# Residue replacements in a minibinder against a Spiroplasma NUDIX hydrolase

Target, a NUDIX hydrolase from Spiroplasma: MGRSPKINMKKEWVKLIKVEFMHGVEEPWCNNKGVAILPFIIKDDGSRYFMQTCESNPLFNKNKLGKYSSITGGVENNNPLETVYNEMWEETGIFLTKDRPIYFLGTHYASKISTKVWYYYAIDLTALNLDINDKYYGVGDGTIGENSLYSKFIPETELGFQTILFLWQFMVSYSIL

Starting minibinder, 76 residues: MEAVMEELREALQEGLRLGDQIEEAGEETEETRRLEREIRRLGNEIFKKAMKGELTSAEAHNIAQSAADVVKRIRQ

Folding the sequences together gives this model.
């Protein structure tokens, strides 16, 4: 048996709620807040590349092969921006300096039954001269359930095959790219 | 400092890449697991110090050298 994920024993993972006639869920462990992060590169010819993580999530993947999904994390310290720095390191191994352009794109819910508020950020990595063909391995603590293997840049033209809800919302809603 | 940090980043990525390959091949041992934990510990140590503004050049150099040594051990 491998290692279990760390759990805040003072807070529930998932809590069922009811507001008037509506039933829903919230996530107390992360103060009911998440960040969704879209790192990107724009080449000189205008072509765009967006970073996605390759991870296994047994709740969504019945295959044992990983799928690309958005880089996300829970806001456990009630500071979404600080969480962006931490999640980038943990999911990609990329250390963001304070001079890196980080664009706050707003907040949204991601489903009709969850009251969790998602903070959306885009991060311009163009100036870092990263190799768009490399794998970027996250530096988590290696506990079981943190088997995210790597993140990788995906060409804009391929996002429709591997995109989940959060990435598409970035692409359609915010023309800063 | 930037050259040392780039060398460290490269060593961390190589160590994690090797660990992934060993796991996929089903060749993990107690030693390779210990080495993988050490590479992650080194990476997180430097990240936390850098975020707090507490990282010295001597510490960065020592951590980078330690990471390079761990990668050599993983390759064996």
């Amino acid at each position: 048996m491998g290692r279990s994920p760390k759990i805040n024993m003072k807070k529930e993972w998932v809590k069922l709620i009811k507001v008037e006639f509506m039933h829903g869920v919230e996530e107390p462990w992360c103060n009911n807040k998440g960040v969704a992060i879209l790192p990107f590169i724009i080449k000189d010819d205008g072509s765009r590349y967006f970073m996605q993580t390759c991870e296994s999530n047994p709740l969504f993947n019945k295959n044992k092969l990983g799928k690309y999904s958005s880089i996300t994390g829970g806001v456990e310290n009630n500071n979404p921006l600080e969480t962006v720095y931490n999640e980038m390191w943990e999911e990609t191994g990329i250390f963001l300096t304070k001079d890196r352009p980080i664009y706050f794109l707003g907040t949204h819910y991601a489903s009709k039954i969850s009251t969790k508020v998602w903070y959306y950020y885009a991060i311009d990595l163009t100036a870092l001269n990263l190799d768009i063909n490399d794998k970027y391995y996250g530096v988590g603590d290696g506990t079981i359930g943190e088997n995210s293997l790597y993140s990788k840049f995906i060409p804009e033209t391929e996002l429709g095959f591997q995109t989940i809800l959060f990435l598409w919302q970035f692409m359609v809603s915010y023309s800063i790219l | 400092m930037e050259a040392v940090m780039e060398e460290l980043r490269e060593a961390l990525q190589e160590g994690l890449r090797l660990g992934d390959q060993i796991e996929e091949a089903g060749e993990e041992t107690e030693e390779t697991r210990r080495l993988e934990r050490e590479i992650r510990r080194l990476g997180n140590e430097i990240f936390k110090k850098a975020m707090k503004g507490e990282l010295t050049s001597a510490e960065a150099h020592n951590i980078a050298q330690s990471a390079a040594d761990v990668v050599k051990r993983i390759r064996q």

The target site combines a patch rich in aromatic residues (Y85, N86, W89 and F95) with a loop running from D134 to G142 and the nearby E146. Binder helix 1 initially places L12 against target W89, and Q13, L16, R17 and D20 along target Y137. From helix 2, R40 reaches the loop, while N44, F47, A50 and M51 meet the aromatic patch.

All structures and binding outcomes here are computed, and none is measured experimentally. Residues cited with numbers up to 76 belong to the binder, and higher numbers to the target. Each design is made from, and compared with, the best sequence so far, called the parent sequence.

## Design 1: L to M at position 16, E to L at position 45

Binder L16 rests against target Y137 and V139, while E45 has no stable contact. The design ranks far lower than the parent sequence and is dropped. It yields no reliable model of the complex, so the loss cannot be traced to either replacement.

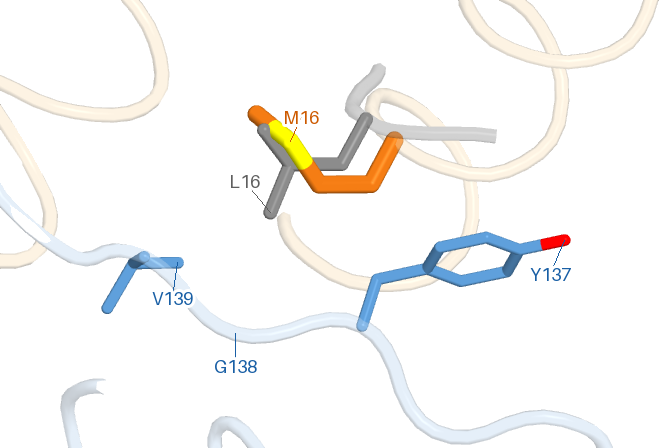
L to M at position 16, with the old side chain gray, the new one orange, and target Y137, G138 and V139 blue. Throughout, dashed lines are the polar contacts of just the one model drawn; a bond that most other predictions lack is treated as absent in the text.

## Design 2: F to Y at position 47

F47, on helix 2, lies against target N86, W89 and F95. Predicted affinity is essentially unchanged, and F47 stays. The tyrosine keeps the aromatic contacts and hydrogen bonds to N86, but binder M51 loses contact with Y85, which may offset the gain.

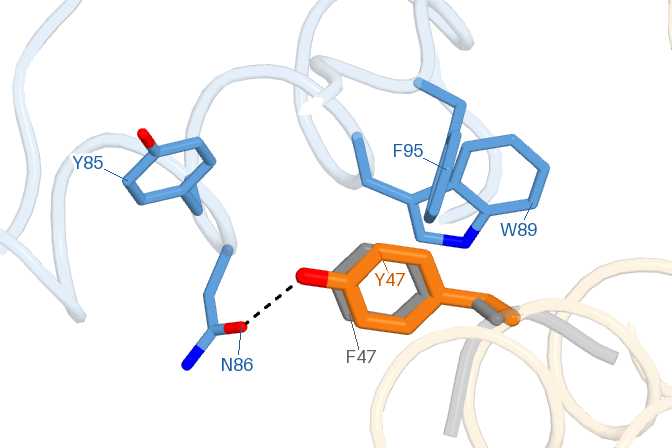
F to Y at position 47, with target Y85, N86, W89 and F95.

## Design 3: N to R at position 44, F to H at position 47

Binder N44 hydrogen bonds to target W89, and F47, a helical turn away, touches N86, W89 and F95. The pair is favored by the calculation and enters the parent sequence.

R44 reaches the target loop, hydrogen bonding to the V139 backbone and lying along D141 and G142, and forms a salt bridge with E146. H47 keeps the partners of F47. Elsewhere, binder D20 pairs with K135, the G43 backbone bonds to W89, and R40 meets V139 while losing its bond to G140. L16 leaves V139 and M51 leaves F95. Arginine's reach and charge plausibly suit this acidic region, although neither replacement is tested alone.

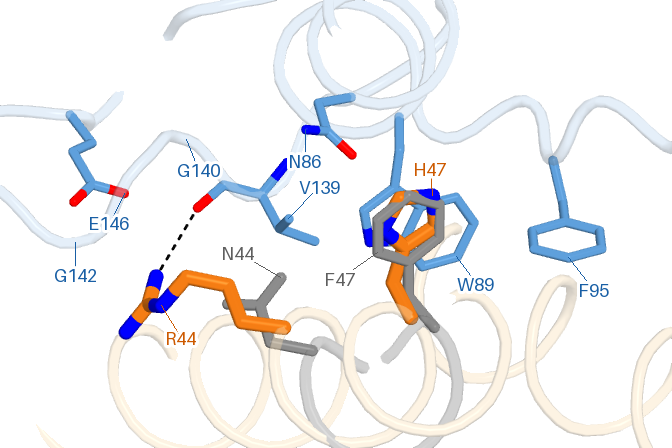
N to R at position 44 and F to H at position 47, with target N86, W89, F95, V139 and E146.

## Design 4: R to A at position 9

On helix 1, R9 only grazes target G93. The design ranks about level with the parent sequence and is not adopted. A9 sits against W89, binder M5 gains F95 and Q13 gains Y136, while A50 loses F95. These shifts apparently bring little net benefit.

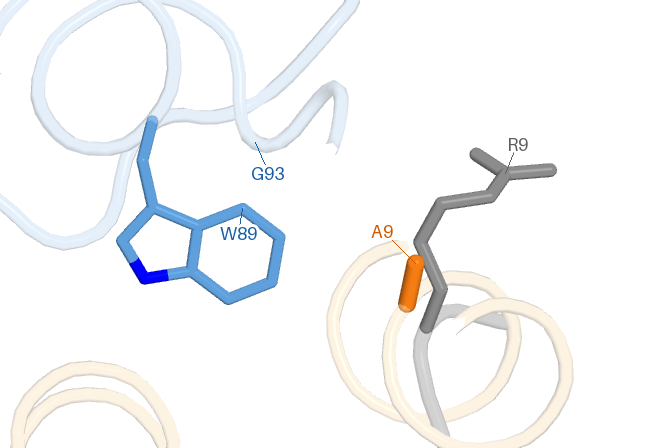
R to A at position 9, with target W89 and G93.

## Design 5: L to F at position 8

L8, also on helix 1, makes no persistent contact with the target. Predicted affinity increases, and F8 is carried forward. The new ring meets target W89, and binder L12 gains contact with V139. The larger side chain probably spans a gap that leucine cannot, burying more of the tryptophan.

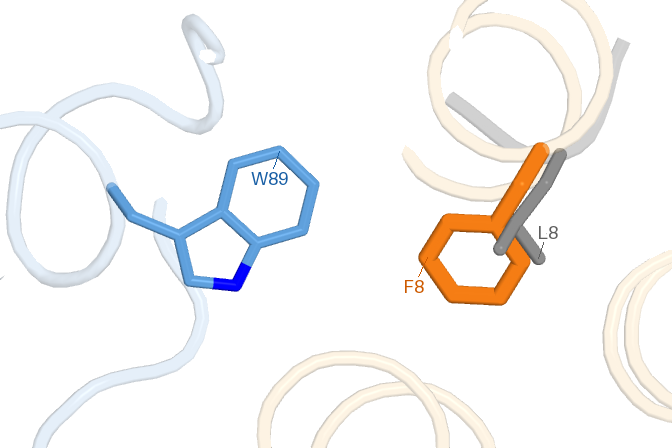
L to F at position 8, with target W89.

## Design 6: L to Y at position 12

Binder L12 touches both W89 and V139 of the target. The replacement is strongly disfavored by the calculation, so leucine remains. No dependable bound structure emerges. One possibility is that the space between these nonpolar partners cannot take a bulkier ring with a polar tip.

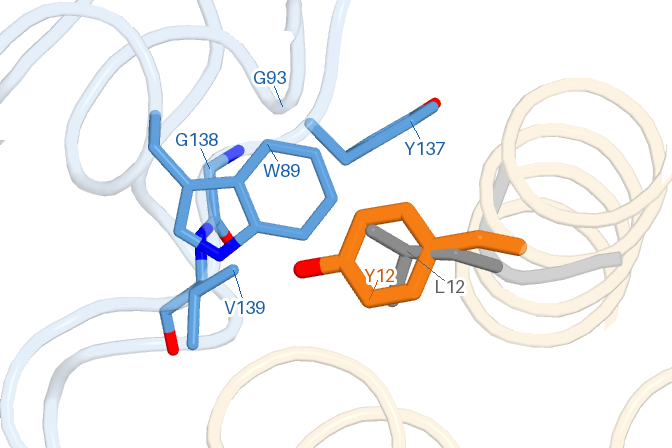
L to Y at position 12, with target W89, G93, Y137 and V139.

## Design 7: H to Y at position 47

Binder H47 contacts target N86, W89 and F95. The ranking hardly moves, and H47 is retained. Tyrosine keeps these contacts and adds hydrogen bonds to N86 and to the backbone of Y85 and N86, while binder A50 and M51 lose F95 and Y85, respectively. As in design 2, new polar bonds may be balanced by lost packing.

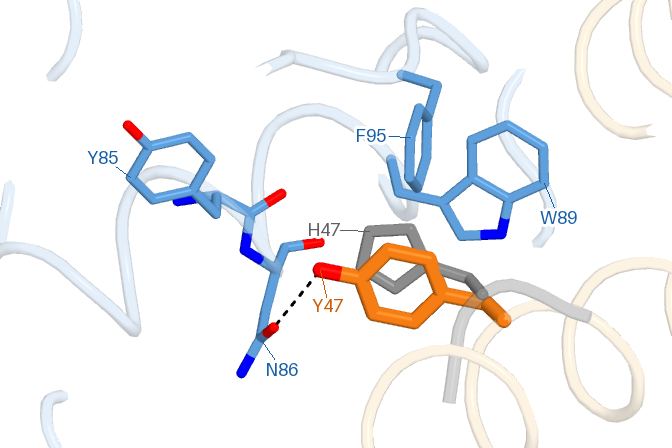
H to Y at position 47, with target Y85, N86, W89 and F95.

## Design 8: E to Y at position 2, A to G at position 50

E2, near the start of helix 1, has no consistent target partner, whereas A50 on helix 2 touches target F95. This design ranks worse and is set aside. Y2 reaches T97, but G50 makes no lasting contact. Glycine removes a methyl group and tends to destabilize helices, which could explain the decline, though a cost from Y2 cannot be excluded.

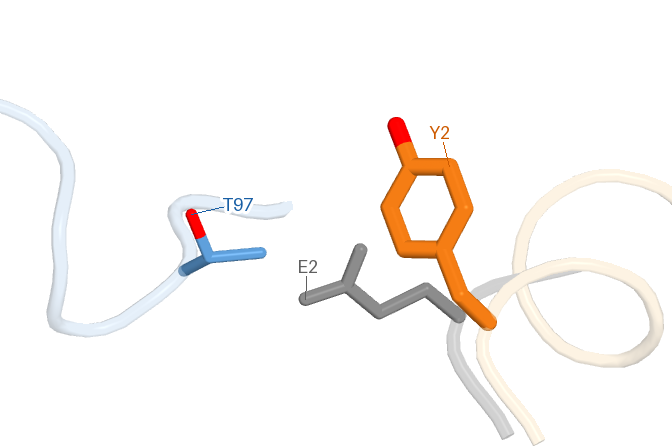
E to Y at position 2, with target T97.

## Design 9: E to D at position 24, G to L at position 43

Binder E24 forms a salt bridge with target K135, and the G43 backbone hydrogen bonds to W89. Predicted affinity decreases sharply, and the parent sequence stands. The binder cannot be placed with confidence. Leucine may obstruct the close approach to W89, or the shorter aspartate may fall short of K135.

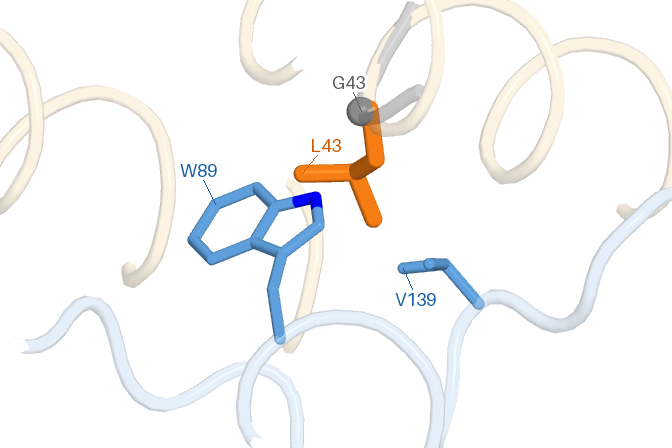
G to L at position 43, with target W89 and V139.

## Design 10: E to Q at position 2

Binder E2 lacks a stable contact in the parent sequence. The calculation shows no clear preference, so glutamate stays. Q2 only brushes target T97, suggesting that the charge matters little at this edge of the interface.

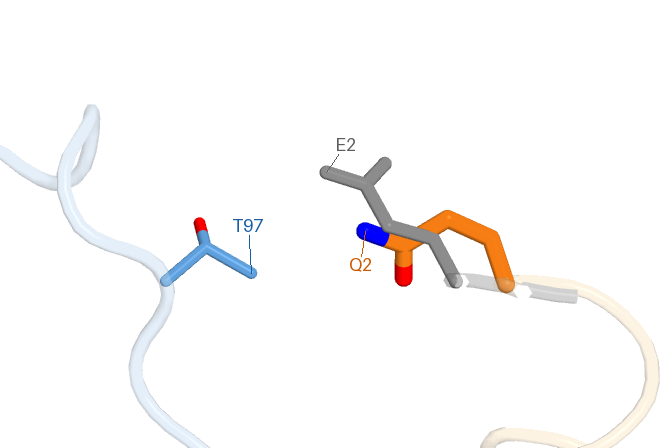
E to Q at position 2, with target T97.

## Design 11: F to Y at position 8, G to D at position 43

Both binder residues engage target W89, F8 through its ring and G43 through its backbone. The design ranks much worse and is discarded, with no trustworthy pose to inspect. Aspartate could crowd W89 and bury a charge, and the added hydroxyl at position 8 could carry its own penalty.

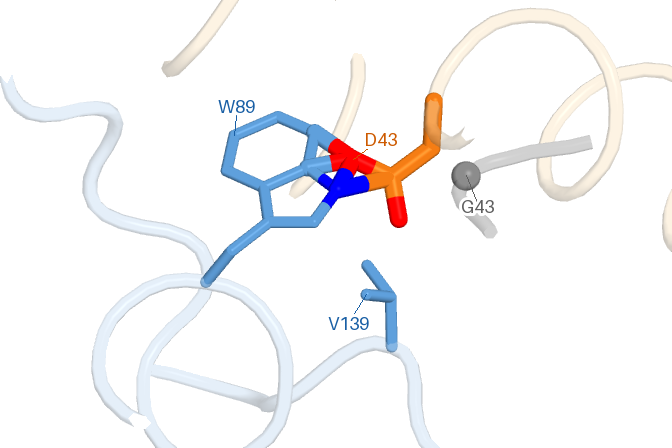
G to D at position 43, with target W89 and V139.

## Design 12: R to L at position 40

R40, on helix 2, lies against target V139. A large decrease in predicted affinity follows, and arginine is kept. L40 still touches V139 and binder Q13 gains Y136, but D20 loses its salt bridge to K135 and R44 loses contact with D141. Nonpolar contact alone seems insufficient here, perhaps because a long, positive side chain helps to seat the partly acidic loop.

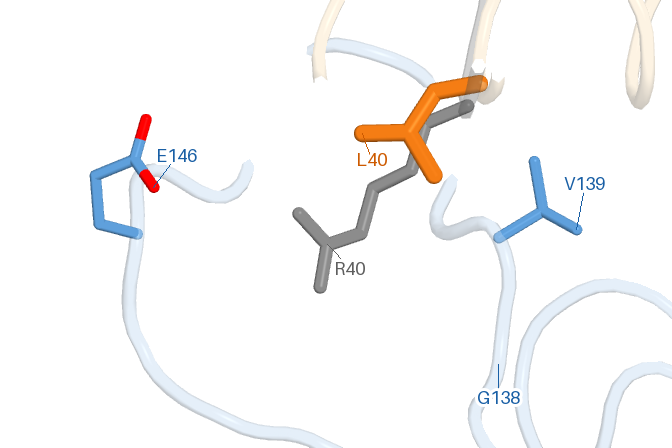
R to L at position 40, with target G138, V139 and E146.

## Design 13: R to A at position 9, E to L at position 28

Binder R9 makes only glancing contact with target W89 and G93, and E28, in a binder loop, has no regular partner. The design ranks higher and becomes the parent sequence.

A9 settles against W89, while L28 forms no steady contact. Binder Q13 adds a hydrogen bond to the T92 backbone and contact with Y136, E2 reaches T97, and A50 leaves F95. A small residue at position 9 may let helix 1 sit closer. However, alanine alone makes little difference in design 4, which lacks F8, so the gain could depend on F8, on L28 or on both.

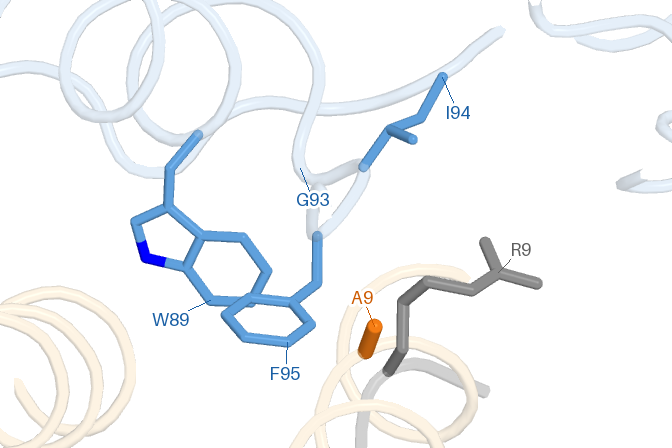
R to A at position 9, with target W89, G93, I94 and F95.

## Design 14: R to H at position 40

Binder R40 now hydrogen bonds to the backbone of target G138 as well as touching V139. Histidine ranks lower and is not retained. H40 preserves the V139 contact but not the hydrogen bond. Like leucine, it is shorter than arginine and largely uncharged, which probably suits the loop less well.

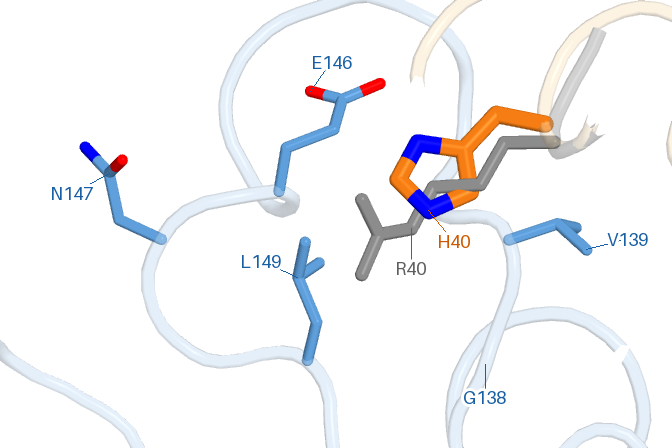
R to H at position 40, with target G138, V139, E146, N147 and L149.

## Design 15: R to Q at position 17

R17, on helix 1, forms a salt bridge with target D134, bonds to the K135 backbone and rests on Y137. Predicted affinity stays about the same, leaving the parent sequence in place. Q17 keeps only the Y137 contact. The lost polar interactions may be worth little, as is common where water competes for them.

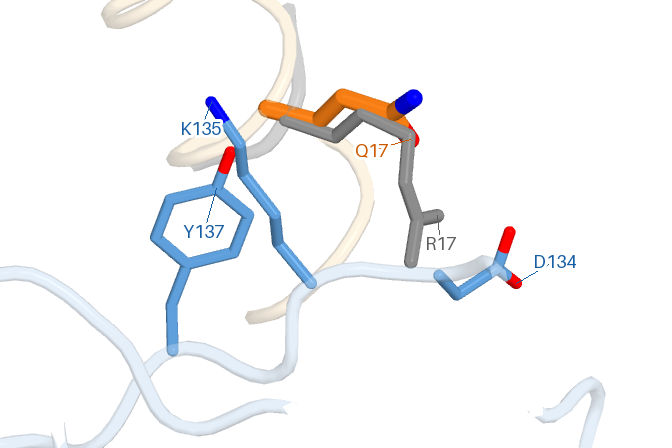
R to Q at position 17, with target D134, K135 and Y137.

## Design 16: A to E at position 9, R to Y at position 44

Binder A9 touches target W89, while R44 engages V139, D141, G142 and E146. The combination is disfavored by the calculation and dropped. E9 still meets W89, but Y44 merely skims that residue and makes none of the arginine's contacts. Binder R40 also loses its bond to G138, although A50 regains F95. A looser hold on the loop is a likely cause, but the effect of E9 is not separated from it.

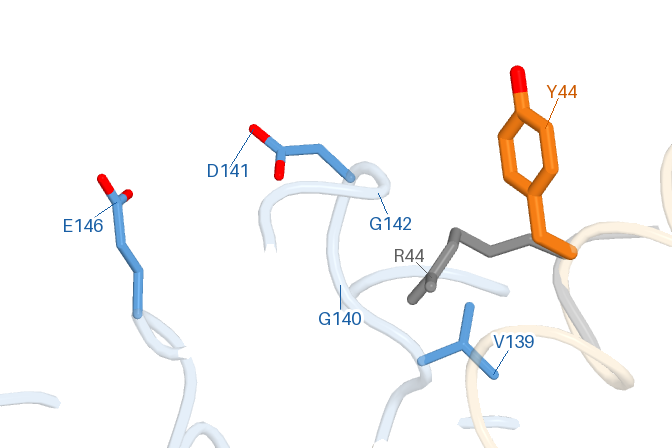
R to Y at position 44, with target V139, G140, D141, G142 and E146.

## Design 17: E to L at position 2, G to L at position 43

Binder E2 now lies against target T97, and G43 maintains its backbone bond to W89. The design ranks far lower, gives no reliable complex and is not kept. Designs 9, 11 and 17 all add a side chain at position 43, which suggests crowding against W89, although each also carries another replacement.

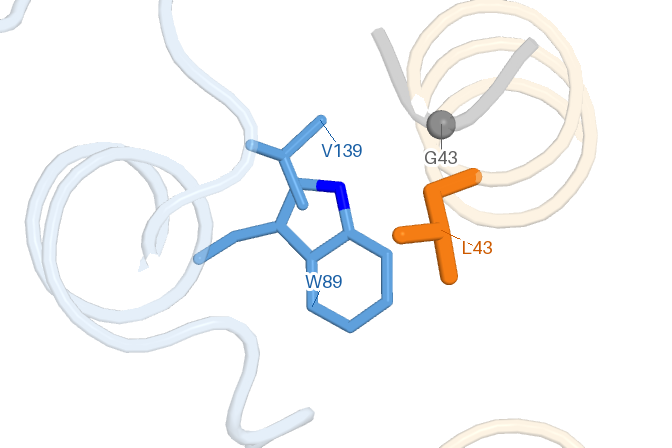
G to L at position 43, with target W89 and V139.

## Design 18: Q to I at position 13, R to W at position 17

Binder Q13 bonds to the backbone of target T92 and Y137 and lies against Y136 and Y137, while R17 engages D134, K135 and Y137. Predicted affinity decreases greatly, and neither replacement is adopted. The bound arrangement is too uncertain to interpret. Isoleucine cannot form glutamine's side-chain hydrogen bonds, and tryptophan may be too bulky beside Y137, so either could contribute.

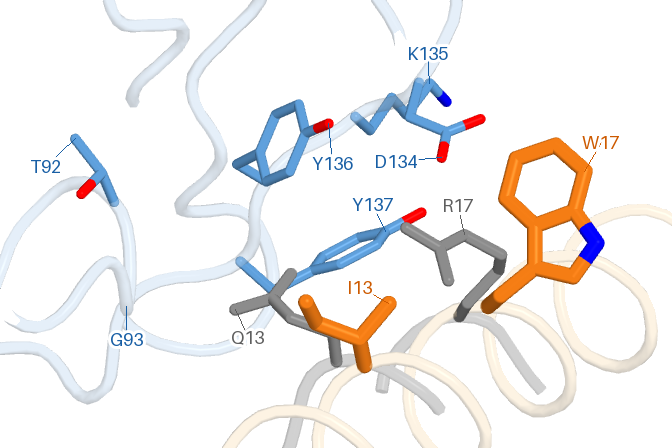
Q to I at position 13 and R to W at position 17, laid onto the pose of the parent sequence, with target T92, D134, K135, Y136 and Y137.

## Final sequence and preferences of the site

Design 13 is the best overall, ranking far better than the starting minibinder, with a confidently predicted interface. It carries L to F at position 8, R to A at position 9, E to L at position 28, N to R at position 44 and F to H at position 47.

Final sequence: MEAVMEEFAEALQEGLRLGDQIEEAGELTEETRRLEREIRRLGREIHKKAMKGELTSAEAHNIAQSAADVVKRIRQ

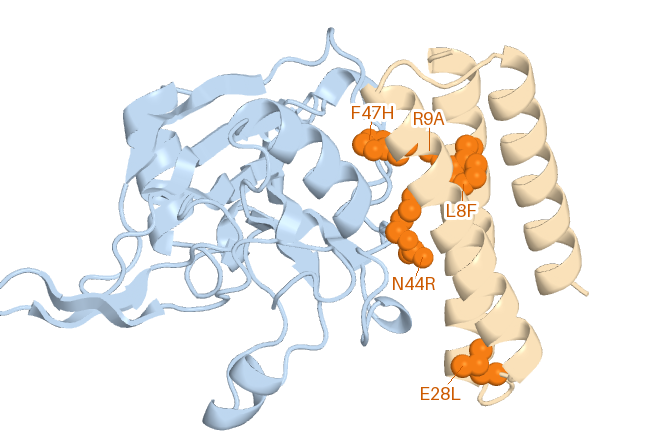
The whole final complex, with the target pale blue, the binder pale orange and the side chains that differ from the start as orange spheres.

Around target W89, the predictions favor a close nonpolar fit, with phenylalanine at binder position 8 and leucine at 12, accompanied by M5 and A9. Glycine at 43 appears to leave room for a backbone hydrogen bond to the same tryptophan. Position 47 accommodates several kinds of ring against N86, W89 and F95, and tyrosine's extra hydrogen bonds bring no clear gain.

Along the target loop, the predictions favor long polar side chains. Arginine at 40 reaches the G138 backbone, and the best designs carry arginine at 44, which joins the V139 backbone to E146. Binder Q13, L16, R17 and D20 line Y137, and D20 and E24 pair with K135. Of these helix 1 residues only R17 is tested alone, and it tolerates glutamine, as does the peripheral E2.

The calculations argue against tyrosine at 12 and against leucine or histidine at 40. With less certainty, because the evidence comes from paired replacements, they also disfavor a side chain at 43, tyrosine at 44, glycine at 50, methionine at 16, and hydrophobic residues in place of Q13 and R17.